The surface covered by this binder was rich in arginine and lysine, spread across helices, loops and a little strand structure. It belonged to a bacterial GIY-YIG domain-containing protein, and the binder, a 74-residue miniprotein, met it mainly through its third and fourth helices.

Target sequence: MNLDALVDFTNSAVEEIAKHTIGFTLTPDRLRAEEYGIAALNWSSIPYGEAGIENVPDDRRGIYAFVVCRENGVLPPHHYVMYIGIAGRRSERALRDRYRDYLNEKKVVKRPRIARMIGTWHSVLCFYFAAVDNEVTSEQLENLEKALNNALMPPCSEGDLEAELKQKRRAFR

Starting binder: MTLEEMKALLSPEALAIWQAVEANHNPEDYTVEELNDLAATATKEKGFAKYSNRVANHILDDFWDALDEYEKSQ

Predicted structure:
């Protein structure tokens, strides 16, 4: 038996499984939240990539999400929200310009969890976006982002919740 | 706009990373893309050890927003 080859095969299989494995914390009370500081959002989406970028507003601020999903008429509705962010948090930079950052490999590779998200799931990744009214303040937009992240806890958008999860993981070890 | 005006667009966290770049580099000697790389590298190397992932992404977003406005003004 070639034990070195068997070890290499096993390690490669474990790495492949780990590459495609990501955890979600789906808390019923958080998922039932109703208060977002805004009445409704009009979501649209494009597949990740250059195609369809003209559908992303070039003159509006807003909120966006990267979602792993495939809607093909056969699969049941499913959406794995991986990351939630905002465009124009402290600037007038529009959704299209923000999305273009995610098409720029040099910028993406400097964000390890975003790089993993795109590098692993790009072929089944969608960019969801919702423009906000001009009257929405930076504070309201930041509060909206925080409310959505607290509700959905996306694995690639780990803020203050990430520190809390690290503490809980240490308690279980 | 001037580099000082661009820096005024940065959050306190992003400004601190920018100031760390300035400790070793003169920003006037670099292109916008090079400035972005310097700041983002400093944030990545130091920010992920110090900041949550979401805060680190906001810091990078702040740099890219500010540098985009600066570049458009040139």
């Amino acid at each position: 038996m070639n034990l070195d080859a068997l070890v290499d095969f096993t390690n490669s299989a474990v790495e492949e499984i780990a590459k495609h494995t990501i955890g979600f914390t789906l808390t019923p009370d958080r998922l039932r939240a109703e208060e977002y500081g805004i009445a409704a959002l009009n979501w649209s989406s494009i597949p990740y990539g250059e195609a369809g970028i003209e559908n992303v507003p070039d003159d509006r601020r807003g909120i966006y999400a990267f979602v792993v999903c495939r809607e093909n008429g056969v699969l049941p509705p499913h959406h794995y929200v991986m990351y939630i962010g905002i465009a124009g948090r402290r600037s007038e930079r529009a959704l299209r310009d923000r999305y273009r950052d995610y098409l720029n490999e040099k910028k993406v590779v400097k964000r390890p969890r975003i790089a993993r998200m795109i590098g692993t799931w790009h072929s089944v990744l969608c960019f969801y976006f919702a423009a906000v009214d001009n009257e929405v303040t930076s504070e309201q937009l930041e509060n909206l982002e925080k409310a959505l992240n607290n509700a959905l806890m996306p694995p690639c958008s780990e803020g203050d919740l990430e520190a809390e999860l690290k503490q809980k993981r240490r308690a279980f070890r | 706009m001037t580099l000082e005006e661009m820096k005024a667009l940065l959050s306190p966290e992003a400004l601190a990373i920018w100031q760390a770049v300035e400790a070793n580099h003169n920003p006037e000697d670099y292109t916008v893309e090079e400035l972005n790389d310097l700041a983002a590298t400093a944030t990545k190397e130091k920010g992920f050890a110090k900041y949550s992932n979401r805060v680190a992404n906001h810091i990078l977003d702040d740099f890219w927003d500010a540098l985009d406005e600066y570049e458009k003004s040139q």

Every verdict on binding was a prediction drawn from a modeled interface, with neither structures nor outcomes measured. Each round mutated the parent, meaning the best design so far. Mutated positions always belong to the binder, and the partners they touch belong to the target.

## Round 1: Asn57 and Asp68

Asparagine 57 to leucine and aspartate 68 to glutamate altered helix 4, where Asn57 had rested against the target's Arg111 and Asp68 had formed a salt bridge with Arg93. The pair was predicted to be severely damaging. No reliable binding arrangement emerged, and the two mutations' effects could not be separated.

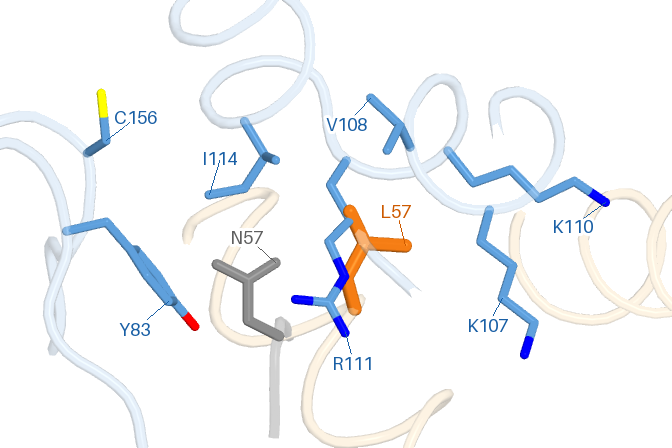
Asparagine 57 to leucine, overlaid on the parent's pose, with the old side chain gray, the new one orange and target residues, including Tyr83 and Arg111, blue. Only one of the repeated predictions is pictured each time, with dashes for its possible hydrogen bonds; the text follows the consensus of the predictions, so the two can differ.

## Round 2: Phe48

Phenylalanine 48 to tyrosine added a hydroxyl to a helix 3 ring lying against the target's Pro112. Computed binding went up, and the variant became the parent. Tyrosine touched the same proline, so the contacts left the gain unexplained.

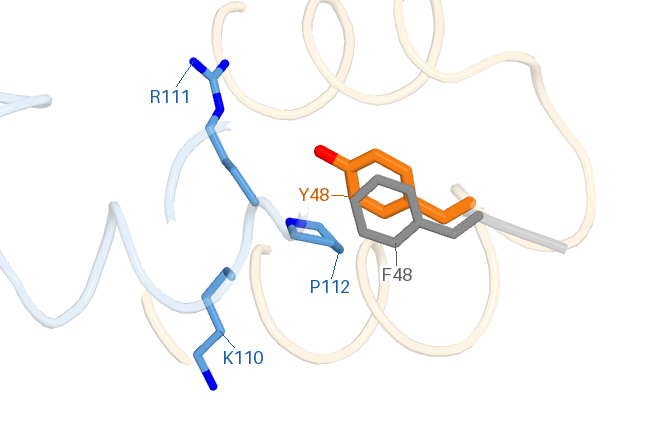
Phenylalanine 48 to tyrosine, beside target Lys110, Arg111 and Pro112.

## Round 3: Asn57

Asparagine 57 to aspartate replaced a residue that touched Arg111 and shared a backbone hydrogen bond with it. The mutation was expected to enhance affinity and was kept. Asp57 formed salt bridges with Arg111 and Arg113, suggesting that a negative charge of similar size suited this basic spot, although contacts elsewhere also shifted.

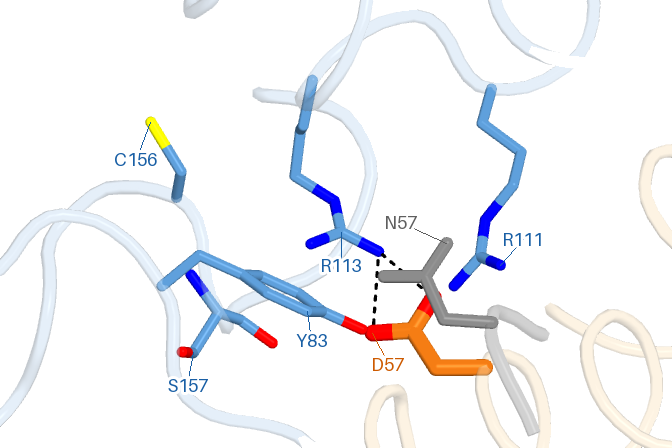
Asparagine 57 to aspartate, near target Tyr83, Arg111 and Arg113.

## Round 4: Asn53

Asparagine 53 to histidine changed a helix 4 residue in contact with Glu158. It was predicted to be harmless but no real help, so the parent stayed. His53 hydrogen-bonded to Arg113, perhaps trading one contact for another of similar worth.

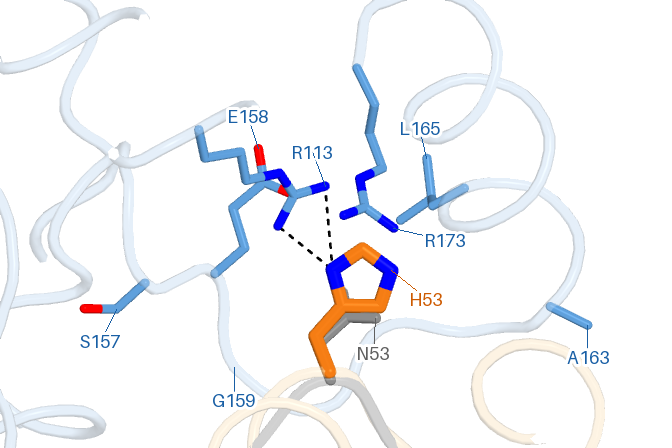
Asparagine 53 to histidine, with target Arg113 and Glu158.

## Round 5: Asp61

Aspartate 61 to glutamine neutralized a side chain paired with both Arg98 and Arg111. Computed binding went down sharply. Gln61 still touched Arg98 and gained a hydrogen bond to Tyr102, but that apparently could not replace a charge between two arginines.

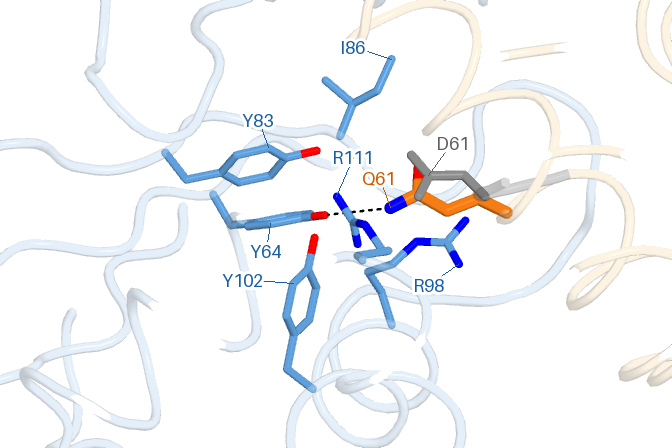
Aspartate 61 to glutamine, among target Arg98, Tyr102 and Arg111.

## Round 6: Asn53 and Arg54

Asparagine 53 to valine came with arginine 54 to aspartate; the old residues had touched Glu158 and Lys146, respectively. The variant was a poorer predicted binder. Val53 stayed against Glu158, while Asp54 found no lasting partner, a possible but unisolated cause of the decline.

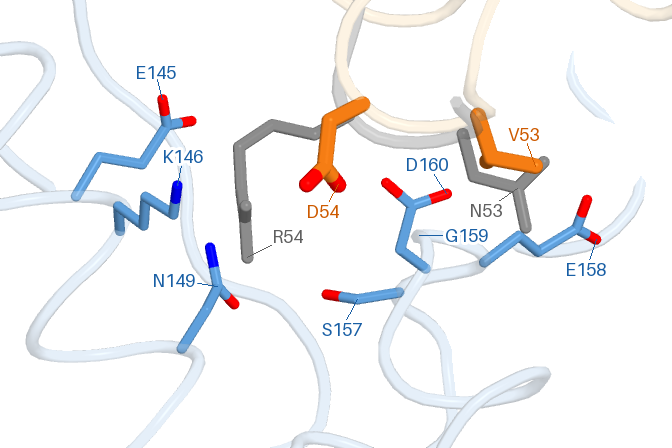
Asparagine 53 to valine and arginine 54 to aspartate, near target Glu145, Lys146 and Glu158.

## Round 7: Arg54

Arginine 54 to glutamate, made alone, reversed the charge of the residue resting on Lys146. It was expected to reduce affinity. Glu54 only grazed that lysine. Both acids tried here may have been repelled by the target's Glu145, which had paired with Arg54 in the starting design.

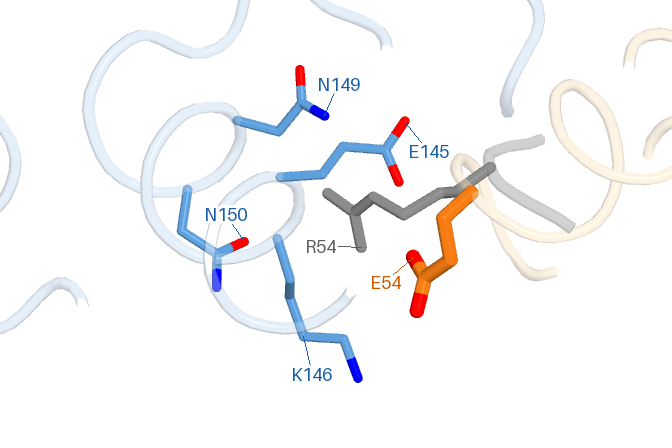
Arginine 54 to glutamate, beside target Glu145 and Lys146.

## Round 8: Leu10 and Asp57

Leucine 10 to aspartate altered a loop residue with a backbone hydrogen bond to Arg90, while aspartate 57 to tryptophan replaced the partner of Arg111 and Arg113. Together they were predicted to be very harmful. The binder could not be placed with confidence; lost charge and added bulk at position 57 were plausible causes.

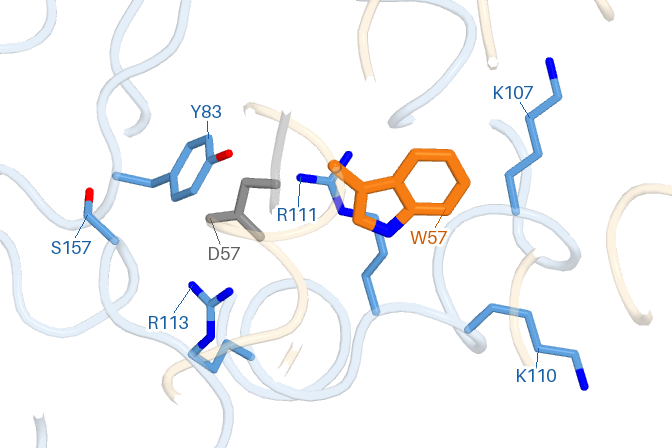
Aspartate 57 to tryptophan, overlaid on the parent's pose near target Tyr83, Arg111 and Arg113.

## Round 9: Asp62 and Lys72

Aspartate 62 to lysine was combined with lysine 72 to tyrosine. Asp62 had formed a salt bridge with Arg89, whereas Lys72 had only brushed Asp97. This was a far poorer predicted binder, with no dependable model of the complex. A lysine facing Arg89 was probably repelled, though Tyr72 may have contributed.

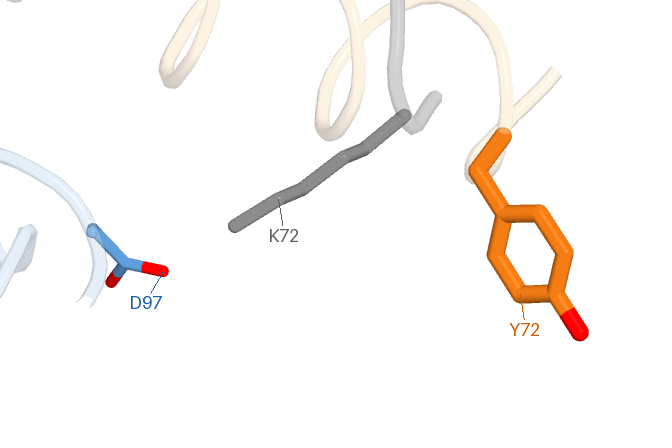
Lysine 72 to tyrosine, superimposed on the parent's pose beside target Asp97.

## Round 10: Ala40 and Leu60

Alanine 40 to glutamine and leucine 60 to serine replaced nonpolar residues lying against Lys110 and Arg111, respectively. The pair was predicted to be tolerated, with little change, and was not kept. Both contacts persisted, suggesting some freedom at these positions. Elsewhere, the binder's Lys44 reached Pro112 and its Asp61 lost the bridge to Arg98.

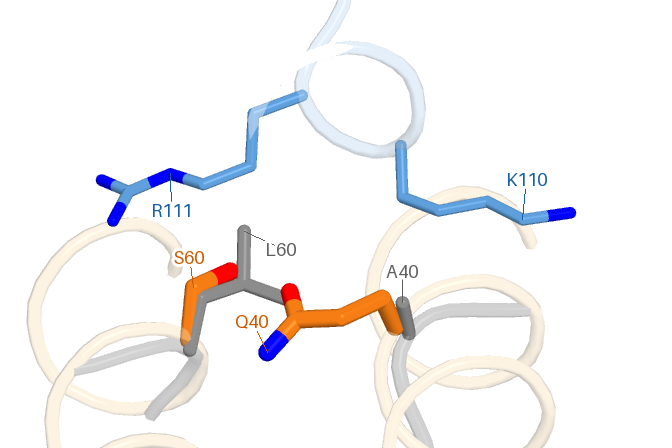
Alanine 40 to glutamine and leucine 60 to serine, with target Lys110 and Arg111.

## Round 11: Ser11 and Asp57

Serine 11 to tryptophan enlarged a loop residue touching Arg90, and aspartate 57 to tyrosine removed the acid bridging Arg111 and Arg113. Computed binding fell steeply, and the binder's placement was uncertain. As in round 8, a ring may have fitted poorly at position 57, but a loop mutation again clouded the reading.

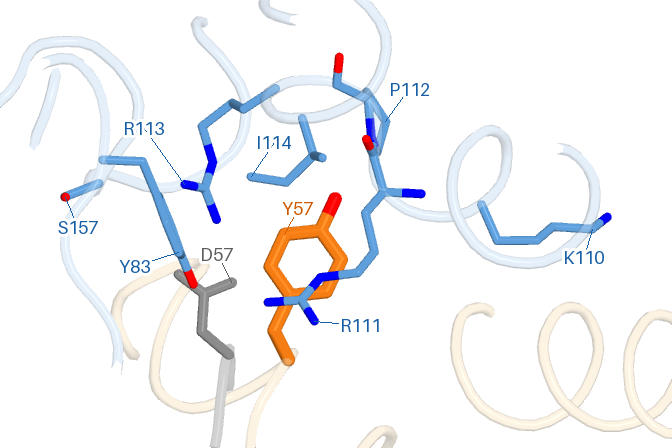
Aspartate 57 to tyrosine, laid over the parent's pose near target Tyr83, Arg111 and Arg113.

## Round 12: Asp65 and Glu69

Aspartate 65 to alanine accompanied glutamate 69 to lysine. Asp65 had hydrogen-bonded to Ser91 and paired with Arg93 and Arg98, while Glu69 had scarcely reached Arg93. The combination was expected to reduce affinity greatly. No trustworthy complex resulted, plausibly because it removed a well-connected acid and added positive charge near arginines.

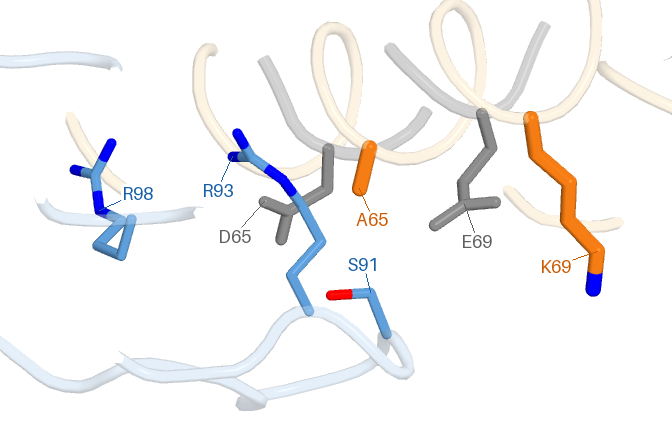
Aspartate 65 to alanine and glutamate 69 to lysine, with target Ser91, Arg93 and Arg98.

## Round 13: Asp61 and Asp65

Aspartate 61 to glutamine and aspartate 65 to lysine replaced acids that between them engaged Arg93, Arg98 and Arg111. They were predicted to be highly damaging. New contacts could not be assigned, but the result agreed with rounds 5 and 12 in suggesting that this arginine cluster needed negative partners.

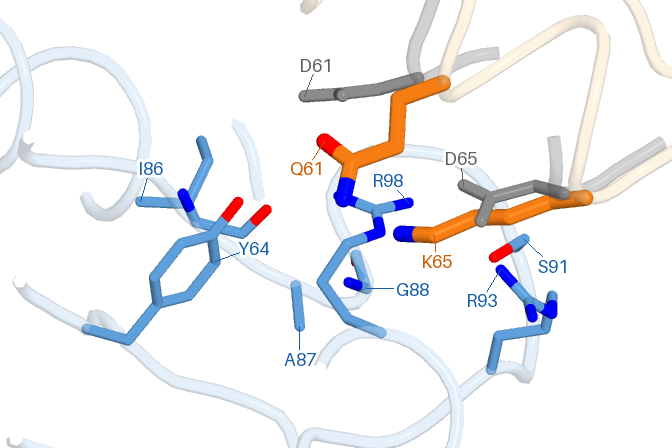
Aspartate 61 to glutamine and aspartate 65 to lysine, overlaid on the parent's pose near target Arg93 and Arg98.

## Round 14: Asp68

Aspartate 68 to tyrosine put a ring in place of an acid paired with Arg93. The variant was a much poorer predicted binder. Tyr68 touched Arg93 and hydrogen-bonded to Asp97, but the binder shifted, losing contacts with the target's Arg90 and Lys106. The small acid had probably helped to hold it in position.

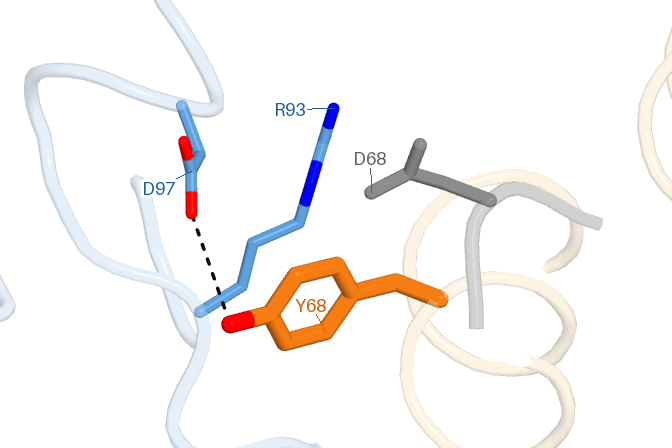
Aspartate 68 to tyrosine, beside target Arg93 and Asp97.

## Round 15: Asn53 and Trp64

Asparagine 53 to tyrosine was paired with tryptophan 64 to aspartate. Asn53 had touched Glu158, and Trp64 had lain against Arg98, Asp101, Tyr102, Lys107 and Arg111. The pair was predicted to be advantageous, and both were carried forward.

Tyr53 met Arg113 and Gly159, while Asp64 formed salt bridges with Lys107 and Arg111, and the binder's Asp57 lost its own bridge to Arg111. The new pairings may have outweighed the lost packing and the nearby like charge of the target's Asp101, though neither mutation could be credited alone.

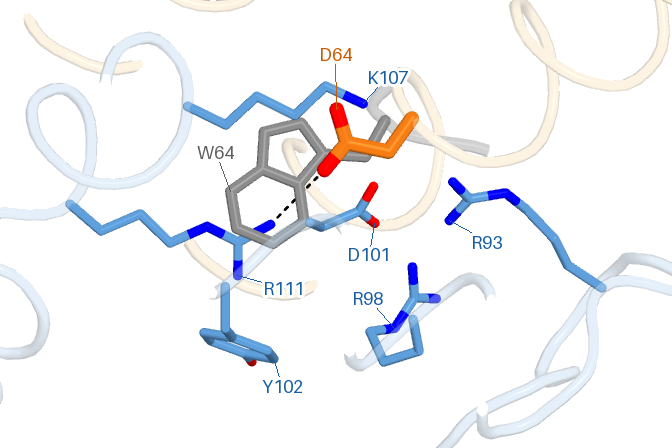
Tryptophan 64 to aspartate, among target Asp101, Lys107 and Arg111.

## Round 16: Asp57 and Leu60

Aspartate 57 to leucine replaced what was now a hydrogen-bond partner of Tyr83, and leucine 60 to histidine changed a contact with Arg111. Computed binding dropped heavily, leaving no credible bound arrangement. Every larger, more hydrophobic residue tried at position 57 had fared badly, suggesting a need for a small polar group, although none was tested alone.

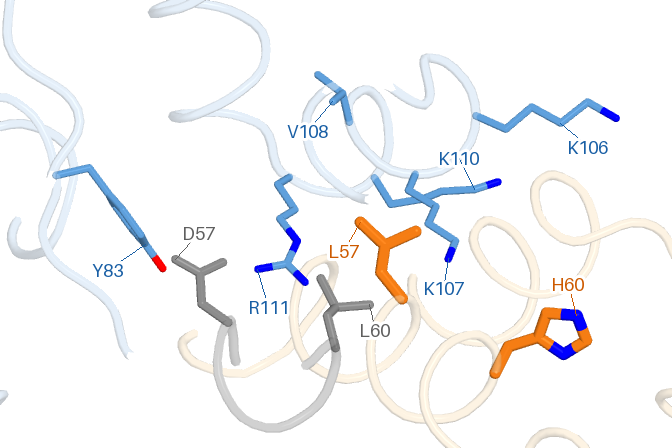
Aspartate 57 to leucine and leucine 60 to histidine, superimposed on the parent's pose near target Tyr83 and Arg111.

## Round 17: Ala40 and Ala49

Alanine 40 to glycine and alanine 49 to serine altered helix 3, where Ala40 had touched Lys110 and Ala49 had lacked a consistent partner. The pair was predicted to be helpful and was kept. Gly40 only skimmed Lys110, which the binder's Leu60 now reached, and Ser49 remained without a partner. These small shifts offered no clear explanation.

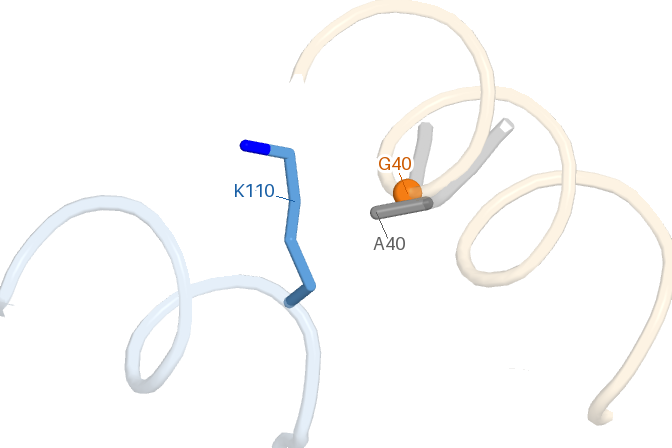
Alanine 40 to glycine, beside target Lys110.

## What the predictions favored

The best design came from round 17 and was a far better predicted binder than the start. It carried Gly40, Tyr48, Ser49, Tyr53, Asp57 and Asp64.

Final binder: MTLEEMKALLSPEALAIWQAVEANHNPEDYTVEELNDLAGTATKEKGYSKYSYRVADHILDDFDDALDEYEKSQ

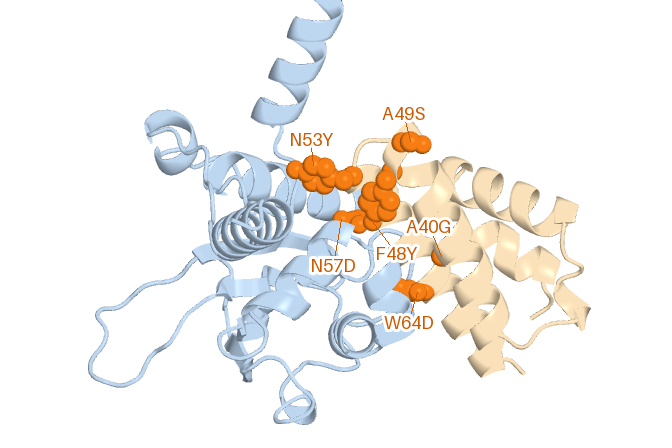
The final complex, with the target pale blue, the binder pale orange and side chains differing from the start as orange spheres.

Above all, the predictions favored an acidic face on binder helix 4. Asp61 paired with the target's Arg98 and Arg111, Asp62 with Arg89, Asp64 with Lys107 and Arg111, Asp65 with Arg93 and Arg98, and Asp68 with Arg93, while Asp57 hydrogen-bonded to Tyr83. Single mutations supported aspartate at positions 57, 61 and 68; evidence for the others came from paired changes.

Around that face, the favored binder placed Tyr48 against Pro112 and Tyr53 against Arg113, while positions 40 and 60 appeared more permissive. The preference for acid was local, since position 54, near the target's Glu145, did better with arginine. The predictions argued against acids at 54, bulky hydrophobic residues at 57, and neutral or positive replacements for the aspartates facing the target's arginines.